Interviewer: The target is an acetyltransferase from Pseudomonadota: MKNEDAMTESTERLIVPVTDLPEEQAASWLGAAEAVHRQLRPAIPDPYAGHMRAMIAQGAEMAVLAEGGLVRAVAVYRCYLTTYRGFRFYVDDLVTDEASRSCGHGEALLGWLRQRAQQRGCQALDLDSGVQRARAHRFYFREGMSITAYSFSQTLVENR

The starting minibinder is: MPKYLEGFTEAEEIQMLKSAPLIVEMIIIEALKNGNPDLLNKSPDELMEVYAQRLKEAGSKDDV

The predicted pose of the binder on its target:
């Protein structure tokens, strides 16, 4: 156990379910998440907060891992009923800040997502990871996930 | 124990083995797309070794 007086949660690490917060606080965290989130998704349209609010209006949620008020990891996820996996928890994005990688941030945030999914009664936690993302694949295997399907894609807008 | 699992934790090994048929197929698809005939001549275990080596080399330097 860490030394309570000098040490850890009060000064360092929090997981903040941003979309559970009152709007003013949520807006502050959206602004703080942008730089880390764009490391995974550089092409999120500007303004970032506007795009994220549109996603939230469609049912997306966000949680961040913060240390000293600085965002170190970002998750965007959804929870919805399906025809084939019961109530499904889908992780759109999971990214850790490259400057503080290998600090257990991904493990902590994914663990939190798993608990949130269980609290919501979800039967599955699913995500997609690009075939080129070998480090992410190893992390997901370590966390107990396996590859189960192919993703098929057709681009519909050529000038984008 | 397949040699391509050396250097992974037990948790990683379990999920890699569960995923192996799809991993093998993914690498074959990649080889067809990119015109890499050397990969097309490899056995499933050899293809898993290629993938395992990618995981080992990716380390903490690549982003998710």

Designer: Every structure and effect here comes from comparing computed models of the complex, not from measurement.

Interviewer: What do the binder mutations F8W and E25G do?

Designer: The mutant is predicted to bind far worse. Binder Phe8 rests against target Arg138, and binder Glu25 hydrogen-bonds to target Tyr150. With a larger ring at 8 and no side chain at 25, the binder cannot be placed reliably, so the cause is unclear.

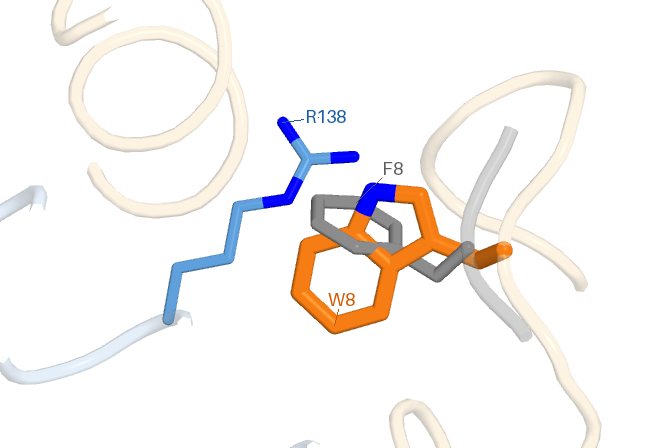
F8W beside target Arg138, with the old side chain gray, the new one orange and the target blue. Only one of the repeated predictions is pictured each time, with dashes for its possible hydrogen bonds; a bond that most other predictions lack is treated as absent in the text.

Interviewer: And Q15R with E25L?

Designer: The predicted effect is negative. Binder Arg15 gains a hydrogen bond to the target's Gly144 backbone but loses glutamine's contact with target Ser146. Binder Leu25 still touches target Tyr150 but cannot hydrogen-bond to it.

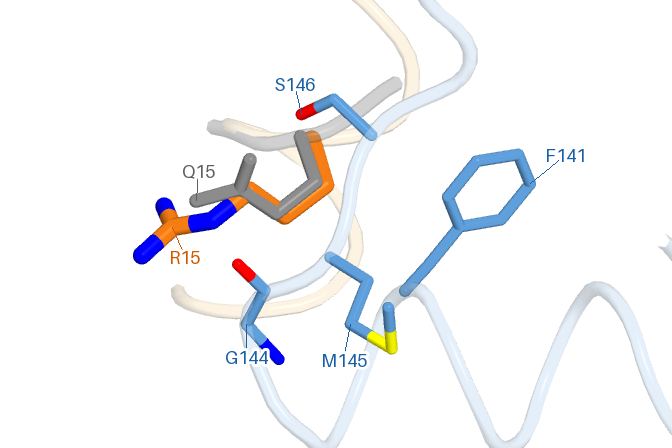
Q15R beside target Phe141, Gly144, Met145 and Ser146.

Interviewer: What about Q15N and D62A?

Designer: This is expected to be a stronger binder and becomes the running best. The binder's shorter Asn15 hydrogen-bonds to the backbone of target Phe141. Binder Ala62 lies against target Arg135 and Arg138, and its backbone bonds to target Arg142, whereas aspartate hardly engaged the target. A small, neutral residue may help the binder's tail settle, though either mutation could be responsible.

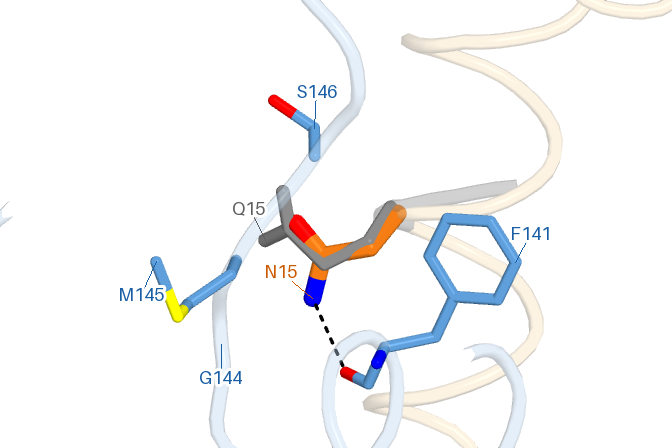
Q15N beside target Phe141, Gly144, Met145 and Ser146.

Interviewer: How do A11V, E25V, A58D and A62D fare?

Designer: They are predicted to destabilize the complex. Binder Asp62 trades alanine's arginine contacts for a backbone bond to target Thr96, and binder residues 59 to 61 lose their backbone bonds to the target. Binder Val25 also gives up the hydrogen bond to target Tyr150.

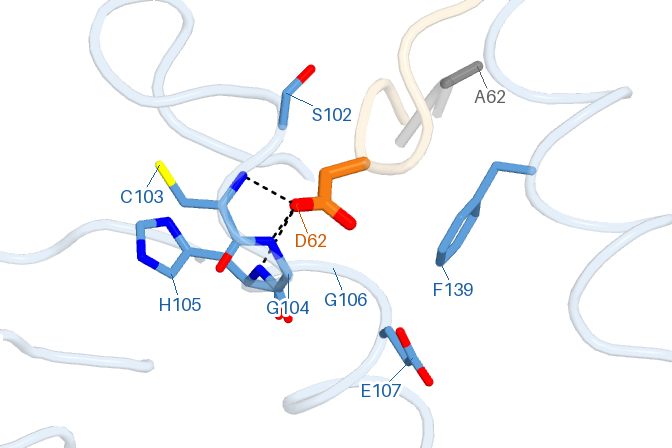
A62D near target Ser102 to Glu107, with the old binder laid onto the new pose.

Interviewer: And L22P, E25G, L32I and N36K?

Designer: This mutant is predicted to bind worse. Binder Pro22 loses leucine's contact with target Thr148, and binder Gly25 lets go of target Tyr150. Proline and glycine may also unsettle the binder's first helix. Positions 32 and 36 have no lasting target contact before or after.

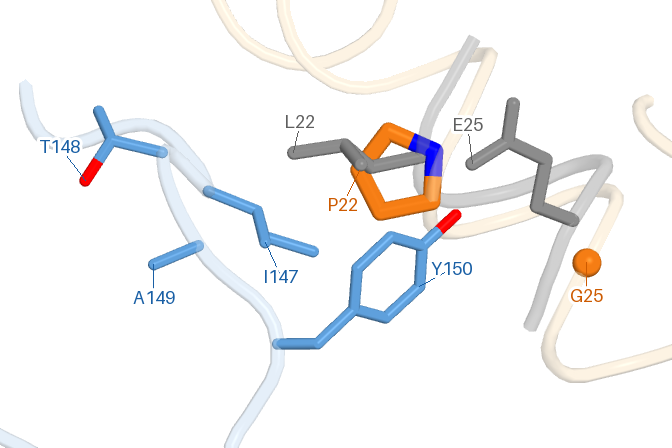
L22P and E25G beside target Ile147 to Tyr150.

Interviewer: What happens with E12K, K18M, L55F and K61A?

Designer: A much weaker binder is expected, with no dependable bound arrangement. Binder Glu12 forms salt bridges with target Arg138 and Arg142, so lysine plausibly turns attraction into repulsion. The other mutations may share the blame.

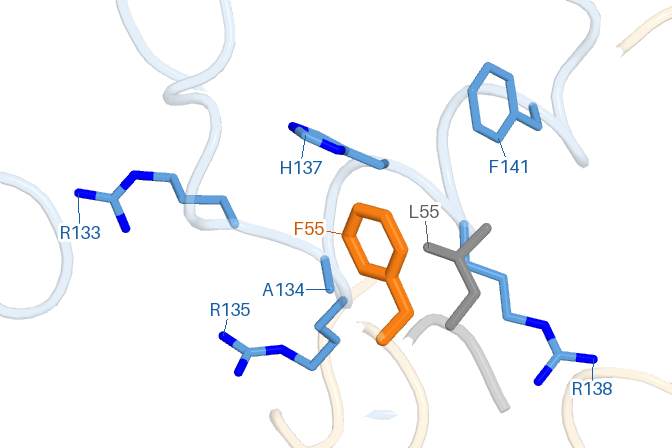
L55F near target Ala134, Arg138 and Phe141, with the mutant laid onto the earlier pose.

Interviewer: What about E25A and D63A?

Designer: The predicted effect is strongly negative. Binder Asp63 hydrogen-bonds to the backbone of target Gly106 and contacts target Arg135 and Phe139, while alanine only brushes target Arg101. Nearby backbone bonds to target Arg138 and Arg142 vanish too, suggesting that aspartate anchors the tail. Binder Ala25 scarcely reaches target Tyr150.

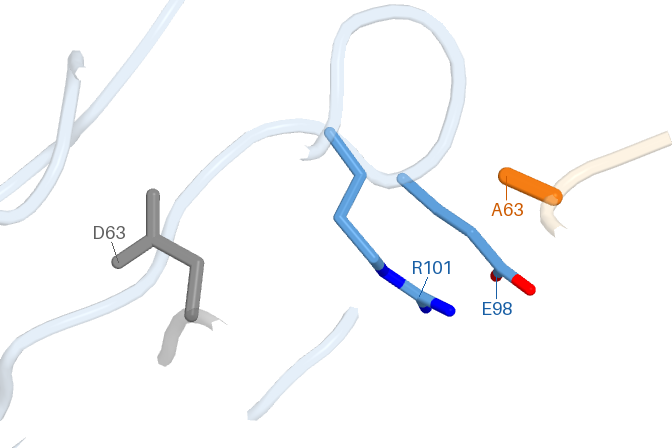
D63A near target Glu98 and Arg101, with the old binder laid onto the new pose.

Interviewer: And L55F with G59S?

Designer: The pair is predicted to bind far worse. Binder Phe55, in the third helix, keeps leucine's contacts and adds target His137. But binder Ser59 loses glycine's backbone bond to target Arg138, and other tail contacts disappear. The ring may be too bulky, or the loop may need glycine's flexibility.

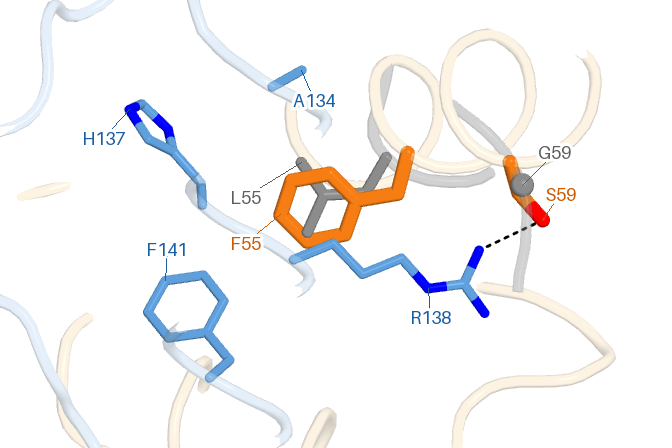
L55F and G59S beside target Ala134, His137, Arg138 and Phe141.

Interviewer: What do Y51S and L55E do?

Designer: They are predicted to destabilize the complex severely, leaving its geometry uncertain. Binder Tyr51 and Leu55 both cover target Phe141, and the tyrosine hydrogen-bonds to target His137. A small polar residue and a charged one probably make poor partners for that phenyl ring.

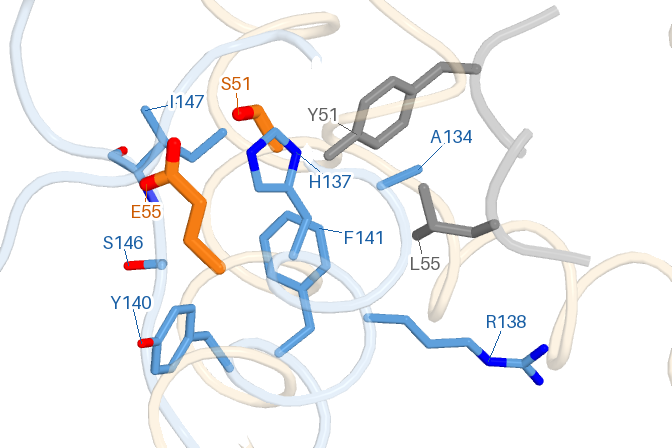
Y51S and L55E near target His137 and Phe141, with the mutant laid onto the earlier pose.

Interviewer: How about N15T and R54T?

Designer: Predicted binding is essentially unchanged, so the running best stays. Binder Thr15 keeps the bond to target Phe141's backbone, suggesting that another short polar side chain can serve. Binder position 54 only grazes target Ala134 either way.

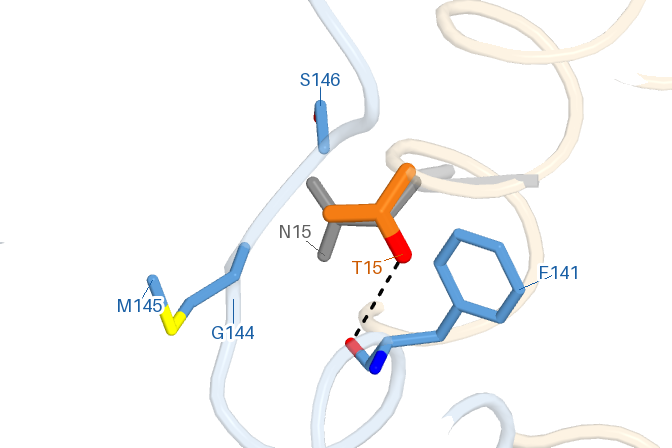
N15T beside target Phe141, Gly144, Met145 and Ser146.

Interviewer: And A11S with S60P?

Designer: These are predicted to stabilize the complex, and both carry forward. Binder Ser11 retains alanine's contact with target Arg142, while its hydroxyl adds hydrogen bonds to the backbone of target Phe141 and Arg142. Binder Pro60 preserves a backbone bond to that arginine and may stiffen the loop. Their contributions cannot be separated.

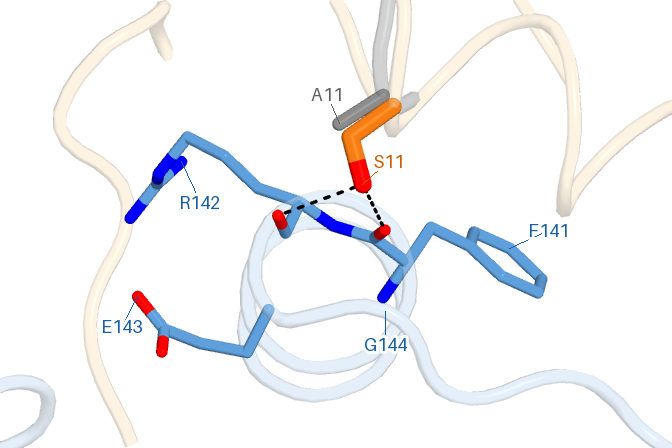
A11S beside target Phe141 to Gly144.

Interviewer: What about T9D, S11A, P60S and A62D?

Designer: This is expected to be a weaker binder. Binder Asp9 gains contact with target Arg142, but Ala11 lacks serine's hydrogen bonds. Binder Ser60 and Asp62 leave that arginine for target Ser102, putting Asp62 near target Glu107, where like charges may repel.

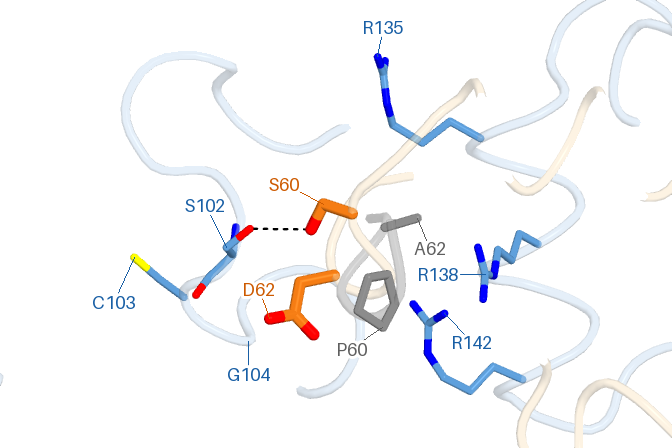
A62D and P60S near target Ser102, Arg135, Arg138 and Arg142.

Interviewer: How do T9N, P21E, E25G and A58V fare?

Designer: The mutant is predicted to bind better and becomes the running best. Binder Val58 spans target Ala134, Arg135 and Arg138, where alanine met only Arg135. Binder Gly25 loses glutamate's bond to target Tyr150, but the backbones of binder Leu22 and Met26 now bond to that tyrosine, so Glu25 is dispensable here. Binder Asn9 and Glu21 only skim the target, though removing proline may help the helix. No single mutation can be credited.

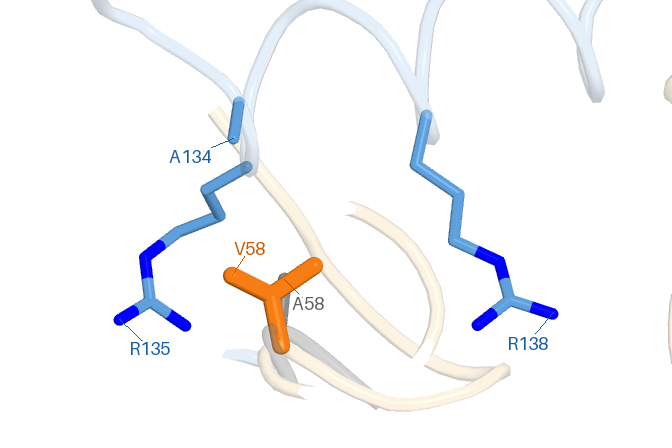
A58V beside target Ala134, Arg135 and Arg138.

Interviewer: And S11V, I14K, V58A and A62D?

Designer: The predicted effect is negative. Binder Val11 has no hydroxyl for the target backbone, binder Ala58 no longer reaches target Arg138, and binder Asp62 turns to the backbone of target Ser102 to Gly104. Binder position 14 stays outside the interface.

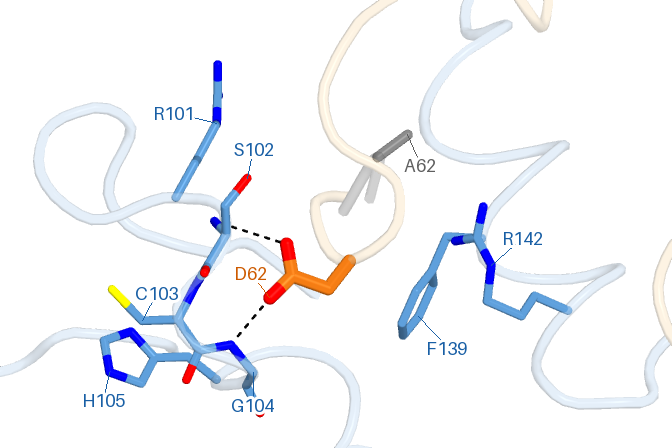
A62D near target Arg101 to His105, with the old binder laid onto the new pose.

Interviewer: What happens with N15F and G59Y?

Designer: The mutant is predicted to bind far worse, and no trustworthy placement emerges. Phenylalanine cannot reproduce binder Asn15's hydrogen bond to target Phe141, and tyrosine may crowd the spot where binder Gly59 bonds to target Arg138.

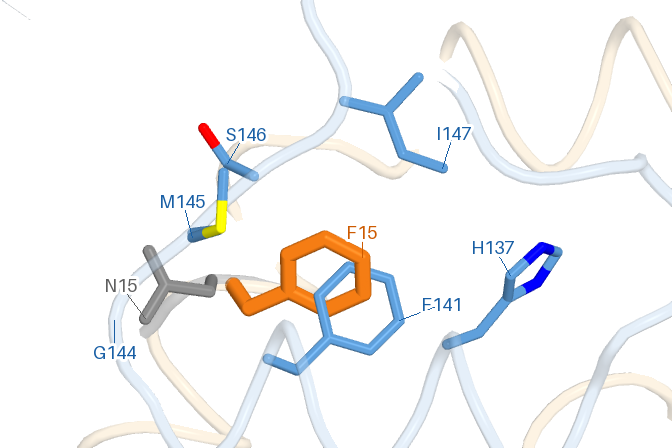
N15F near target Phe141 and Gly144 to Ile147, with the mutant laid onto the earlier pose.

Interviewer: What about I23V and Y51F?

Designer: A weaker binder is expected. The binder's shorter Val23 almost loses touch with target Ile147. Binder Phe51 still meets target Phe141 but lacks the hydroxyl that bonded to target His137. Either loss could matter.

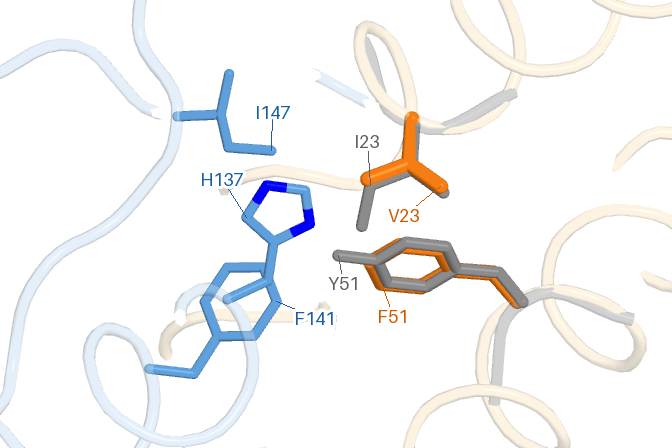
Y51F and I23V beside target His137, Phe141 and Ile147.

Interviewer: And V58A with A62D?

Designer: They are predicted to destabilize the complex. Binder Ala58 loses target Arg138, and binder Asp62 bonds to target Gly104's backbone in place of alanine's contacts with target Arg135 and Arg142. Binder Leu55, Gly59 and Lys61 lose backbone bonds, again suggesting that aspartate at 62 displaces the tail.

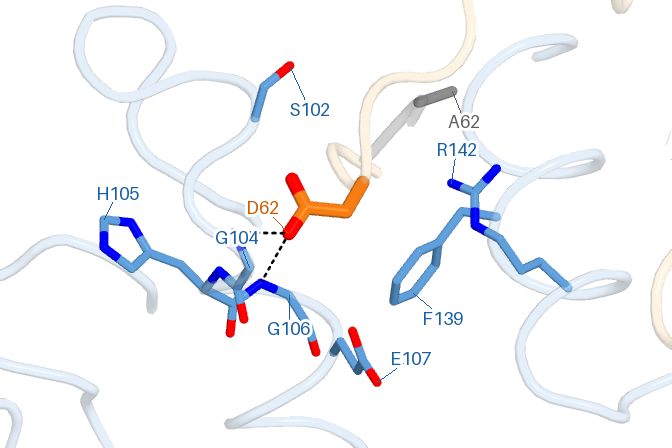
A62D near target Ser102, Gly104, Glu107 and Arg142.

Interviewer: Which design is best overall?

Designer: The one carrying T9N, A11S, Q15N, P21E, E25G, A58V, S60P and D62A. It is predicted to bind far better than the start, with a confidently modelled interface: MPKYLEGFNESEEINMLKSAELIVGMIIIEALKNGNPDLLNKSPDELMEVYAQRLKEVGPKADV

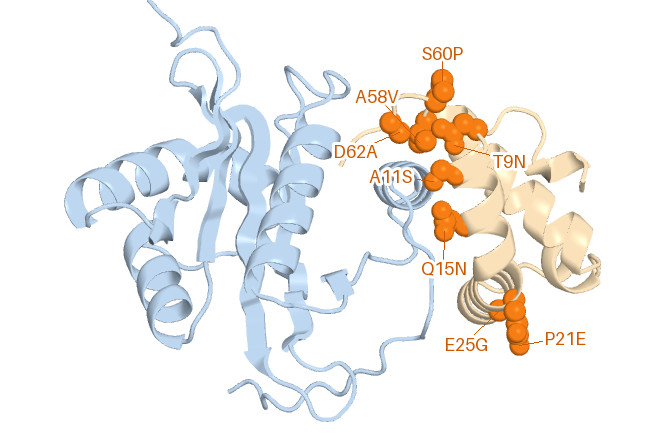
The final complex, with the target pale blue, the binder pale orange and side chains that differ from the start as orange spheres.

Interviewer: What does this target want from a binder?

Designer: The predictions favor hydrophobic cover for target Phe141 from binder Met16, Tyr51 and Leu55, and for target Ile147 from binder Leu22 and Ile23, with the tyrosine's hydroxyl reaching target His137. They favor short polar side chains at binder positions 11 and 15 to bond with the target backbone, and glutamate at 12 facing target Arg138 and Arg142. Toward the binder's tail, they favor Val58, Gly59, Pro60 and Ala62 along the target's arginines, with Asp63 holding target Gly106.

Since the mutations come in groups, the warnings are inferences: avoid positive charge at binder position 12, aromatic bulk at 15, 55 or 59, proline at 22, trimming 23, 51 or 63, and acids at 55 or 62. Nearby arginines do not make an acid welcome at every position.